The binder in these trials, a nanobody, covers a patch of an auxin-binding protein from Pseudomonadota that is made mostly of beta strands, bordered by loops and a little helix. All structures and binding outcomes here are computed by a model, and none has been measured.

Target: MNSENMTVDVSPEQKSTWGNFVVRLDHGTDTLPLNKMHKCTIEIVDKEGNPVDGAMIMVDGGMPAHGHGLPTVPKVTKNLGSGKYLVEGIKFSMPGMWQLTFHIHVNDEKDVVIFNFKV

Starting nanobody: EVQLVESGGGLVRAGGSLRLSCAASLRIFGYIGFYMGWFRQDPGKEREFVAAIGGGGGSTSYPDSVKGRFTISKDNARNAVYLQMNNLKPEDTAVYYCAVWVRFGSSGDDLIYWGQGTQVTVSS

The two are predicted to dock like this:
Amino acid sequence: MNSENMTVDVSPEQKSTWGNFVVRLDHGTDTLPLNKMHKCTIEIVDKEGNPVDGAMIMVDGGMPAHGHGLPTVPKVTKNLGSGKYLVEGIKFSMPGMWQLTFHIHVNDEKDVVIFNFKV
Amino acid sequence: EVQLVESGGGLVRAGGSLRLSCAASLRIFGYIGFYMGWFRQDPGKEREFVAAIGGGGGSTSYPDSVKGRFTISKDNARNAVYLQMNNLKPEDTAVYYCAVWVRFGSSGDDLIYWGQGTQVTVSS
């Protein structure tokens, strides 16, 4: 791993910051739409690889380089089962690097996971 | 998962200086809404906020008790923060904890990961 180059990790699979979850994100497309409302799915598993159902999930994000948030208020709109959740209302309003942050609360466990996107 | 590596504590005379260092295992400063910084604790008291620096724009924050004497800075390449402590006073004696935190949810909770702490002792 070459951390000296400060490359942004755009992997669709990320470990949560406190290590409680592994989350995979899927937009269903290779090309992210610019300035267009879209959706994705996320799949949450715990440390043992078991699906995490019943999570309360808040979505946040923005552009780190520009210091502004999302132009919309994305949210989980459907629990798809087997640790999968539908997220609607995502919009990347300008080209550049974006983040989505998922705040995951399951029982007494709280954690966050961050995904990076080149738009 | 977050891991924090602290260094730089020690014994110093009043009026002296120390520089604390803390490196994180994650690229905290590239993440919106994350903060890194320092808290301190005297025996028998609650932890006291000392300094924070934000991951995004790098804004800093200090309580009045250390403003003008302490300076927090960051090194994005090393994912580290430093606390320069000048004009140290005996009342600055404490265990200093590096911390990483994020405001969780919409309601103002903080989700915090604590370092193990480093002792700073300021003698008269």

Numbering is sequential along each chain, with no antibody scheme. Substitutions are always in the binder, and each trial is compared with the parent, the best design so far.

## Trial 1

Up, down, or flat: binding after Y113->S?

Prediction: Up. This CDR3 position rests against target W18 with either side chain, so the large ring appears dispensable, though the contacts do not explain the gain. Y113->S is carried forward.

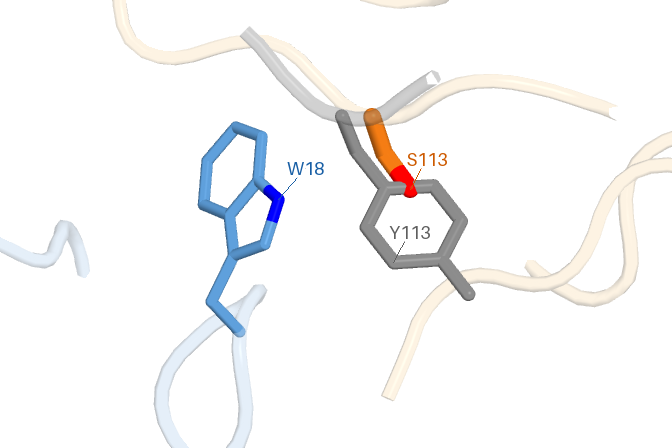
Y113->S beside target W18, with the old side chain gray, the new one orange and target residues blue. Dashes in these pictures mark polar contacts in a single prediction; the description keeps to bonds found in a majority of the models.

## Trial 2

Can Y31->D/L111->I be regarded as beneficial for engaging the target?

Prediction: No, it is highly detrimental, and the model finds no convincing pose. In the parent, CDR1's Y31 touches target I114, while CDR3's L111 lies against target W18, K110 and D111. A charge beside isoleucine or altered branching at 111 could be responsible.

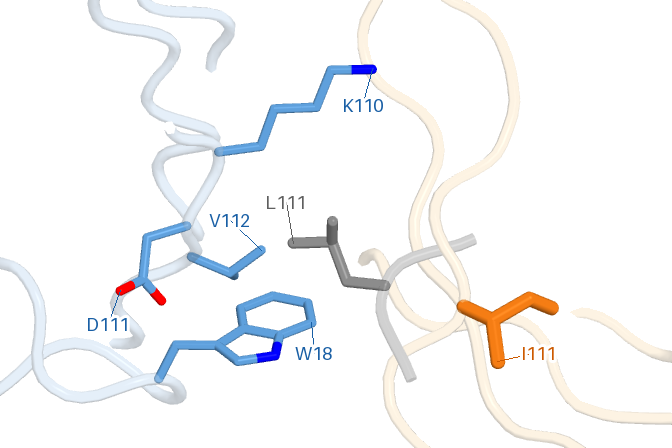
L111->I with target W18, K110, D111 and V112.

## Trial 3

Would R27->T/F104->E make a stronger or a weaker candidate?

Prediction: Much weaker, it seems, with no reliable placement. The parent's R27 in CDR1 touches target M6, and its F104 in CDR3 spans target H103 to H105 and K110 to V112. Trading that ring for a carboxylate near target D111 is plausibly costly, although it is not tested alone.

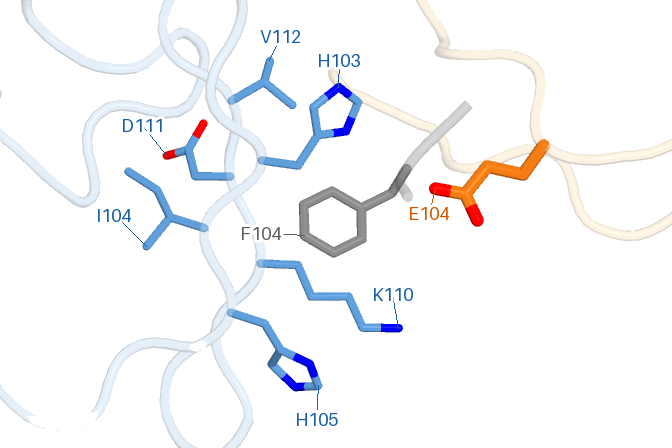
F104->E, overlaid on the parent's pose, with target H103 to H105 and K110 to V112.

## Trial 4

Would I28->T help or hurt the interaction?

Prediction: Hurt. Neither side chain at this CDR1 position keeps a steady contact, but binder I32 loses its packing on target Q99, and binder F34 its packing on target W18. The effect may be indirect, through this parent's loop shape.

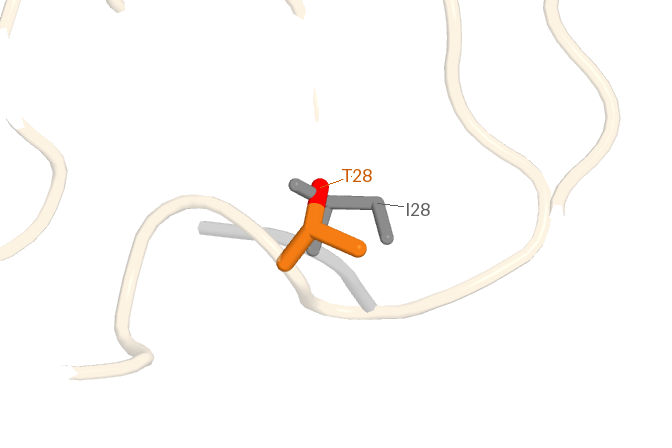
I28->T, with no target residue near enough to draw.

## Trial 5

Does binding go up, go down or stay flat after Y31->G/F34->Y?

Prediction: Up. In CDR1, G31 only grazes target Q99 and I114. Y34 gives up packing on target W18, retains T17, V112 and I114, and adds a hydrogen bond to T17. Binder I28 now reaches target T17, and binder I32 reaches target G61. The new hydroxyl or a more flexible loop may explain the gain, and both substitutions are kept.

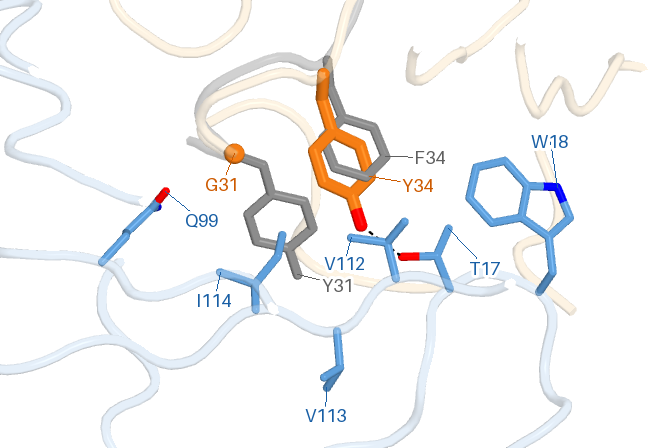
Y31->G/F34->Y near target T17, W18, Q99, V112 and I114.

## Trial 6

Can I32->T/G56->D be considered beneficial?

Prediction: No, it is very detrimental, leaving the pose uncertain. The parent's I32 in CDR1 covers target G61 to P64 and Q99, with a backbone hydrogen bond to Q99. Its G56 in CDR2 skims target P64. Both substitutions add polarity near a largely nonpolar stretch, which may suit it poorly.

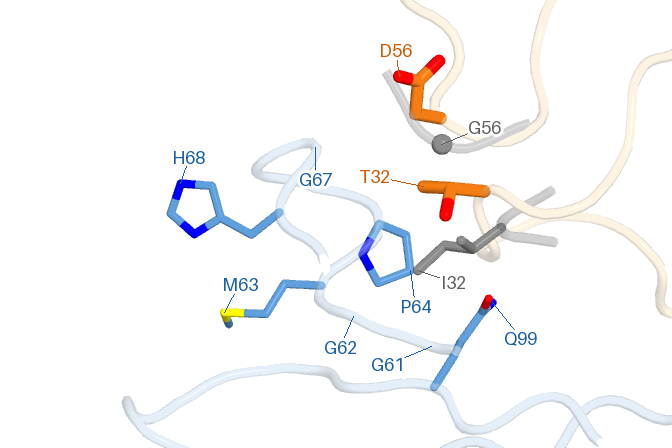
I32->T/G56->D, overlaid on the parent's pose, near target G61 to P64 and Q99.

## Trial 7

Would Y34->V/G105->N/S106->A be a stronger or a weaker candidate?

Prediction: Far weaker, it seems, and no dependable pose emerges. Valine lacks the reach and hydroxyl that Y34 offers target T17. In the parent's CDR3, G105 hydrogen-bonds through its backbone to target H103, an arrangement asparagine might disturb, while S106 just brushes target M58. Their separate effects are unknown.

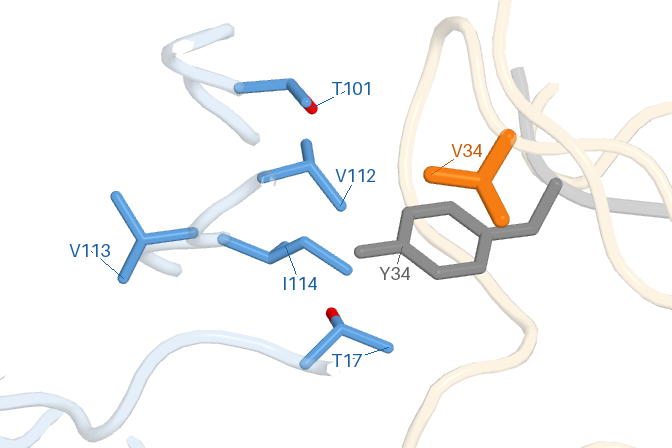
Y34->V with target T17, V112 and I114.

## Trial 8

Would I28->T/G55->L/G56->S help or hurt?

Prediction: Help. T28 leaves target T17, stays against I114 and hydrogen-bonds to N116. In CDR2, S56 settles onto target P64, while L55 makes no lasting contact.

Elsewhere, binder R27 gains a salt bridge to target D9, and binder V2 and S113 gain packing and a hydrogen bond, respectively, with target W18. Binder L26 loses packing on target T17, as does binder I32 on target M63. Since I28->T alone was unfavorable in an earlier parent, its value may depend on the surrounding loops. All three substitutions are carried forward.

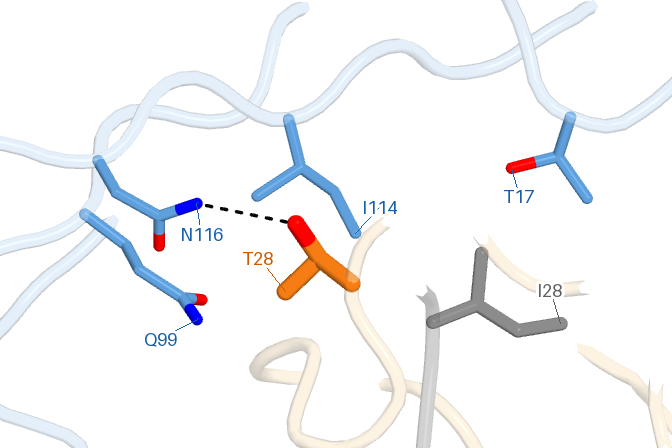
I28->T among target T17, Q99, I114 and N116.

## Trial 9

Up, down, or flat: binding after L26->A/R27->N?

Prediction: Down. In CDR1, A26 drops a faint contact with target T17. The shorter, neutral N27 cannot form a salt bridge and only brushes target D9, Q14 and I114. Binder T28 also loses its hydrogen bond to target N116. These polar losses probably contribute.

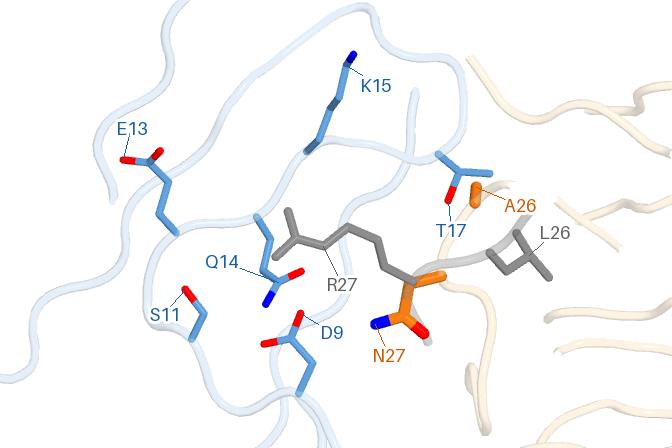
L26->A/R27->N near target D9, Q14 and T17.

## Trial 10

Can R27->S/Y34->N/S106->K be regarded as beneficial?

Prediction: No, it is strongly detrimental, with no trustworthy pose. Serine cannot replace arginine's charge at target D9, asparagine offers little nonpolar surface to target V112 and I114, and lysine adds bulk and charge near target M58. Any of these could matter.

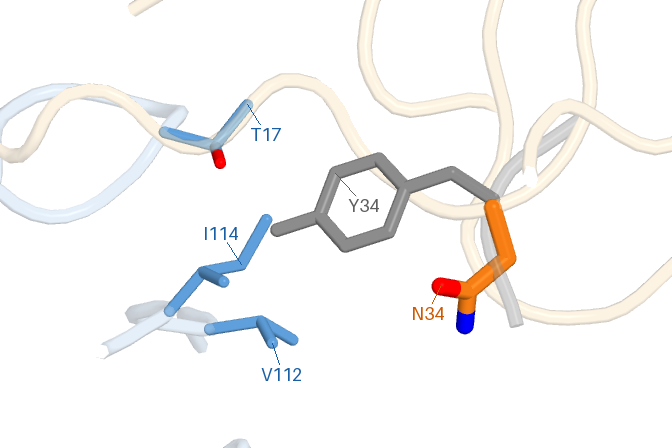
Y34->N, overlaid on the parent's pose, with target T17, V112 and I114.

## Trial 11

Would L111->E/I112->V make a stronger or a weaker candidate?

Prediction: Much weaker, it seems. Binder E111 still meets target W18 and K110 but parts from D111, perhaps repelled by its like charge. Position 112, also in CDR3, grazes target W18 either way. Binder D109 gains a backbone hydrogen bond to target K110, but those from binder V2 and G30 to target T17 and Q99 disappear, along with V2's packing on W18.

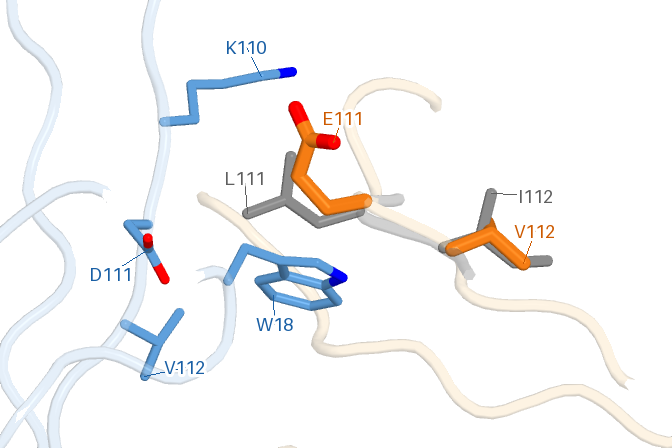
L111->E/I112->V near target W18, K110 and D111.

## Trial 12

Would G31->D/I32->V help or hurt?

Prediction: Hurt badly, and the model cannot settle on a pose. Valine is a carbon short of the isoleucine that covers target G61, G62, P64 and Q99. Aspartate replaces a glycine lying near target I114. It also appeared at 31 in trial 2, which makes it suspect, though it is never isolated.

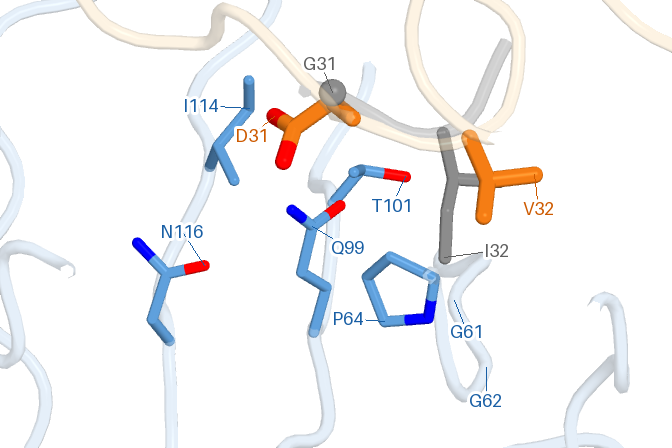
G31->D/I32->V, overlaid on the parent's pose, near target G61, G62, P64, Q99 and I114.

## Trial 13

Is binding up, down or flat after T28->P/Y34->L/S113->Y?

Prediction: Sharply down. P28 and L34 both touch target I114, and Y113 rests on target W18, but the parent's hydrogen bonds to target N116, T17 and W18 from these positions are gone. Binder V2 also loses packing on target T17, and binder G30 its bond to target Q99. Packing alone seems a poor replacement.

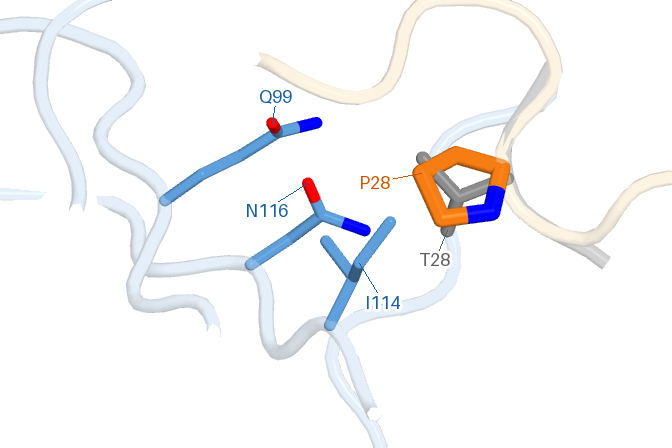
T28->P near target Q99, I114 and N116.

## Trial 14

Can T28->L/F104->S/I112->F be considered beneficial?

Prediction: No, it is severely detrimental. L28 abandons target I114 and N116 and merely skims T17. S104 keeps only a trace of contact with target K110, vacating the ring's broad footprint, a likely cost. F112 gains a backbone hydrogen bond to target W18, but the salt bridge to target D9 and some packing on target W18 and Q99 are lost.

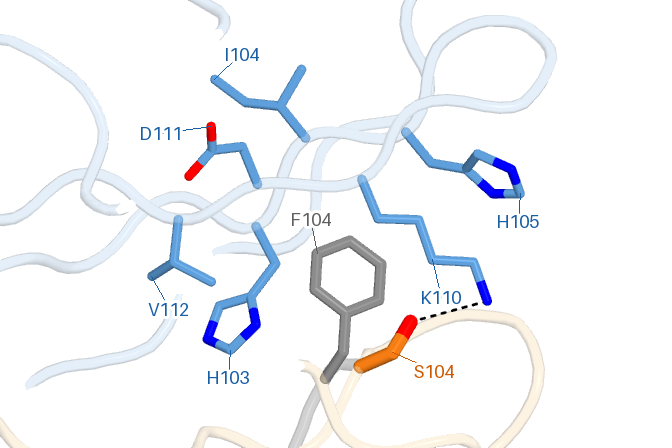
F104->S with target H103 to H105 and K110 to V112.

## Trial 15

Would T28->N be a stronger or a weaker candidate?

Prediction: Weaker, it seems. N28 preserves the packing on target I114 and the hydrogen bond to N116, and adds bonds to target Q14 and the I114 backbone. The contacts do not explain the decline, a reminder that extra hydrogen bonds need not improve a design.

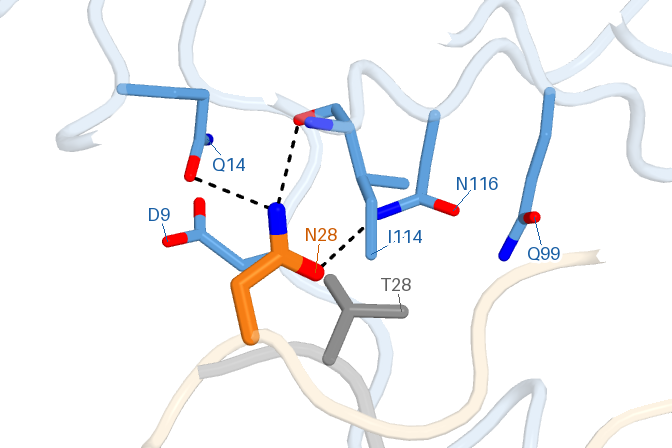
T28->N among target Q14, I114 and N116.

## Trial 16

Would T28->P/Y34->L/S56->G help or hurt?

Prediction: Hurt greatly. P28 touches target I114, and L34 touches target T17, W18 and I114, but neither side chain can hydrogen-bond. G56 retains little contact with target P64. Binder I32 gains a backbone bond to target T101, while those from binder V2 and G105 to target T17 and H103 vanish, as does binder L111's packing on target D111. As in trial 13, P28 and L34 cannot be judged separately.

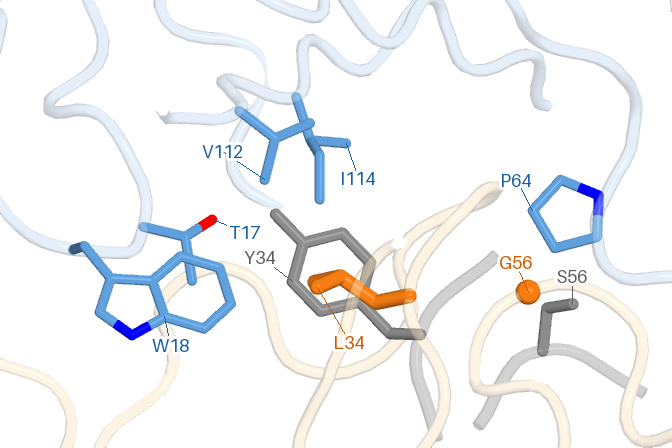
Y34->L/S56->G near target T17, W18, P64 and I114.

## What this target asks of a binder

The best design comes from trial 8 and carries I28->T/Y31->G/F34->Y/G55->L/G56->S/Y113->S. It is predicted to bind far better than the starting nanobody, with a confidently modelled interface.

Final nanobody: EVQLVESGGGLVRAGGSLRLSCAASLRTFGGIGYYMGWFRQDPGKEREFVAAIGLSGGSTSYPDSVKGRFTISKDNARNAVYLQMNNLKPEDTAVYYCAVWVRFGSSGDDLISWGQGTQVTVSS

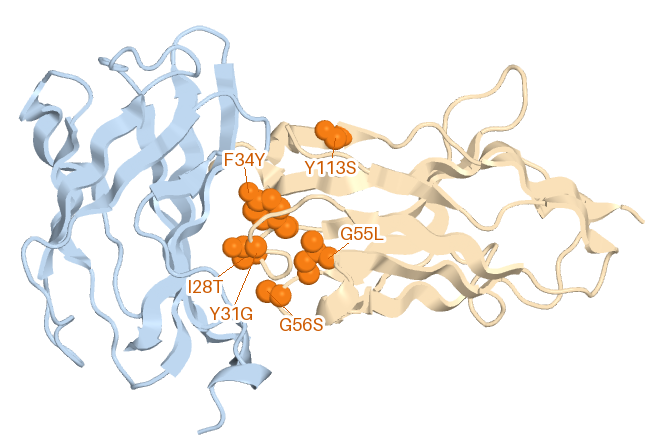
The final complex, with the target pale blue, the binder pale orange and changed side chains as orange spheres.

The predictions favor a nonpolar core: binder I32 against target G61, G62 and P64, an aromatic F104 across the strands bearing target H103 and V112, and binder V102 and L111 against target W18. Binder Y34 adds both a ring for target V112 and I114 and a hydrogen bond to T17.

Around that core, they favor a positive R27 for target D9, and small hydroxyl side chains at binder 28, 56 and 113, facing target N116, P64 and W18. The best design also retains a salt bridge from binder D109 to target K110, and backbone hydrogen bonds from binder V2, G30, I32 and G105.

The predictions disfavor variants that shrink binder I32, remove the ring at 34 or 104, or put acidic residues at 31, 56, 104 or 111. Those substitutions are all tested in combinations, so each is a caution, not an established individual effect.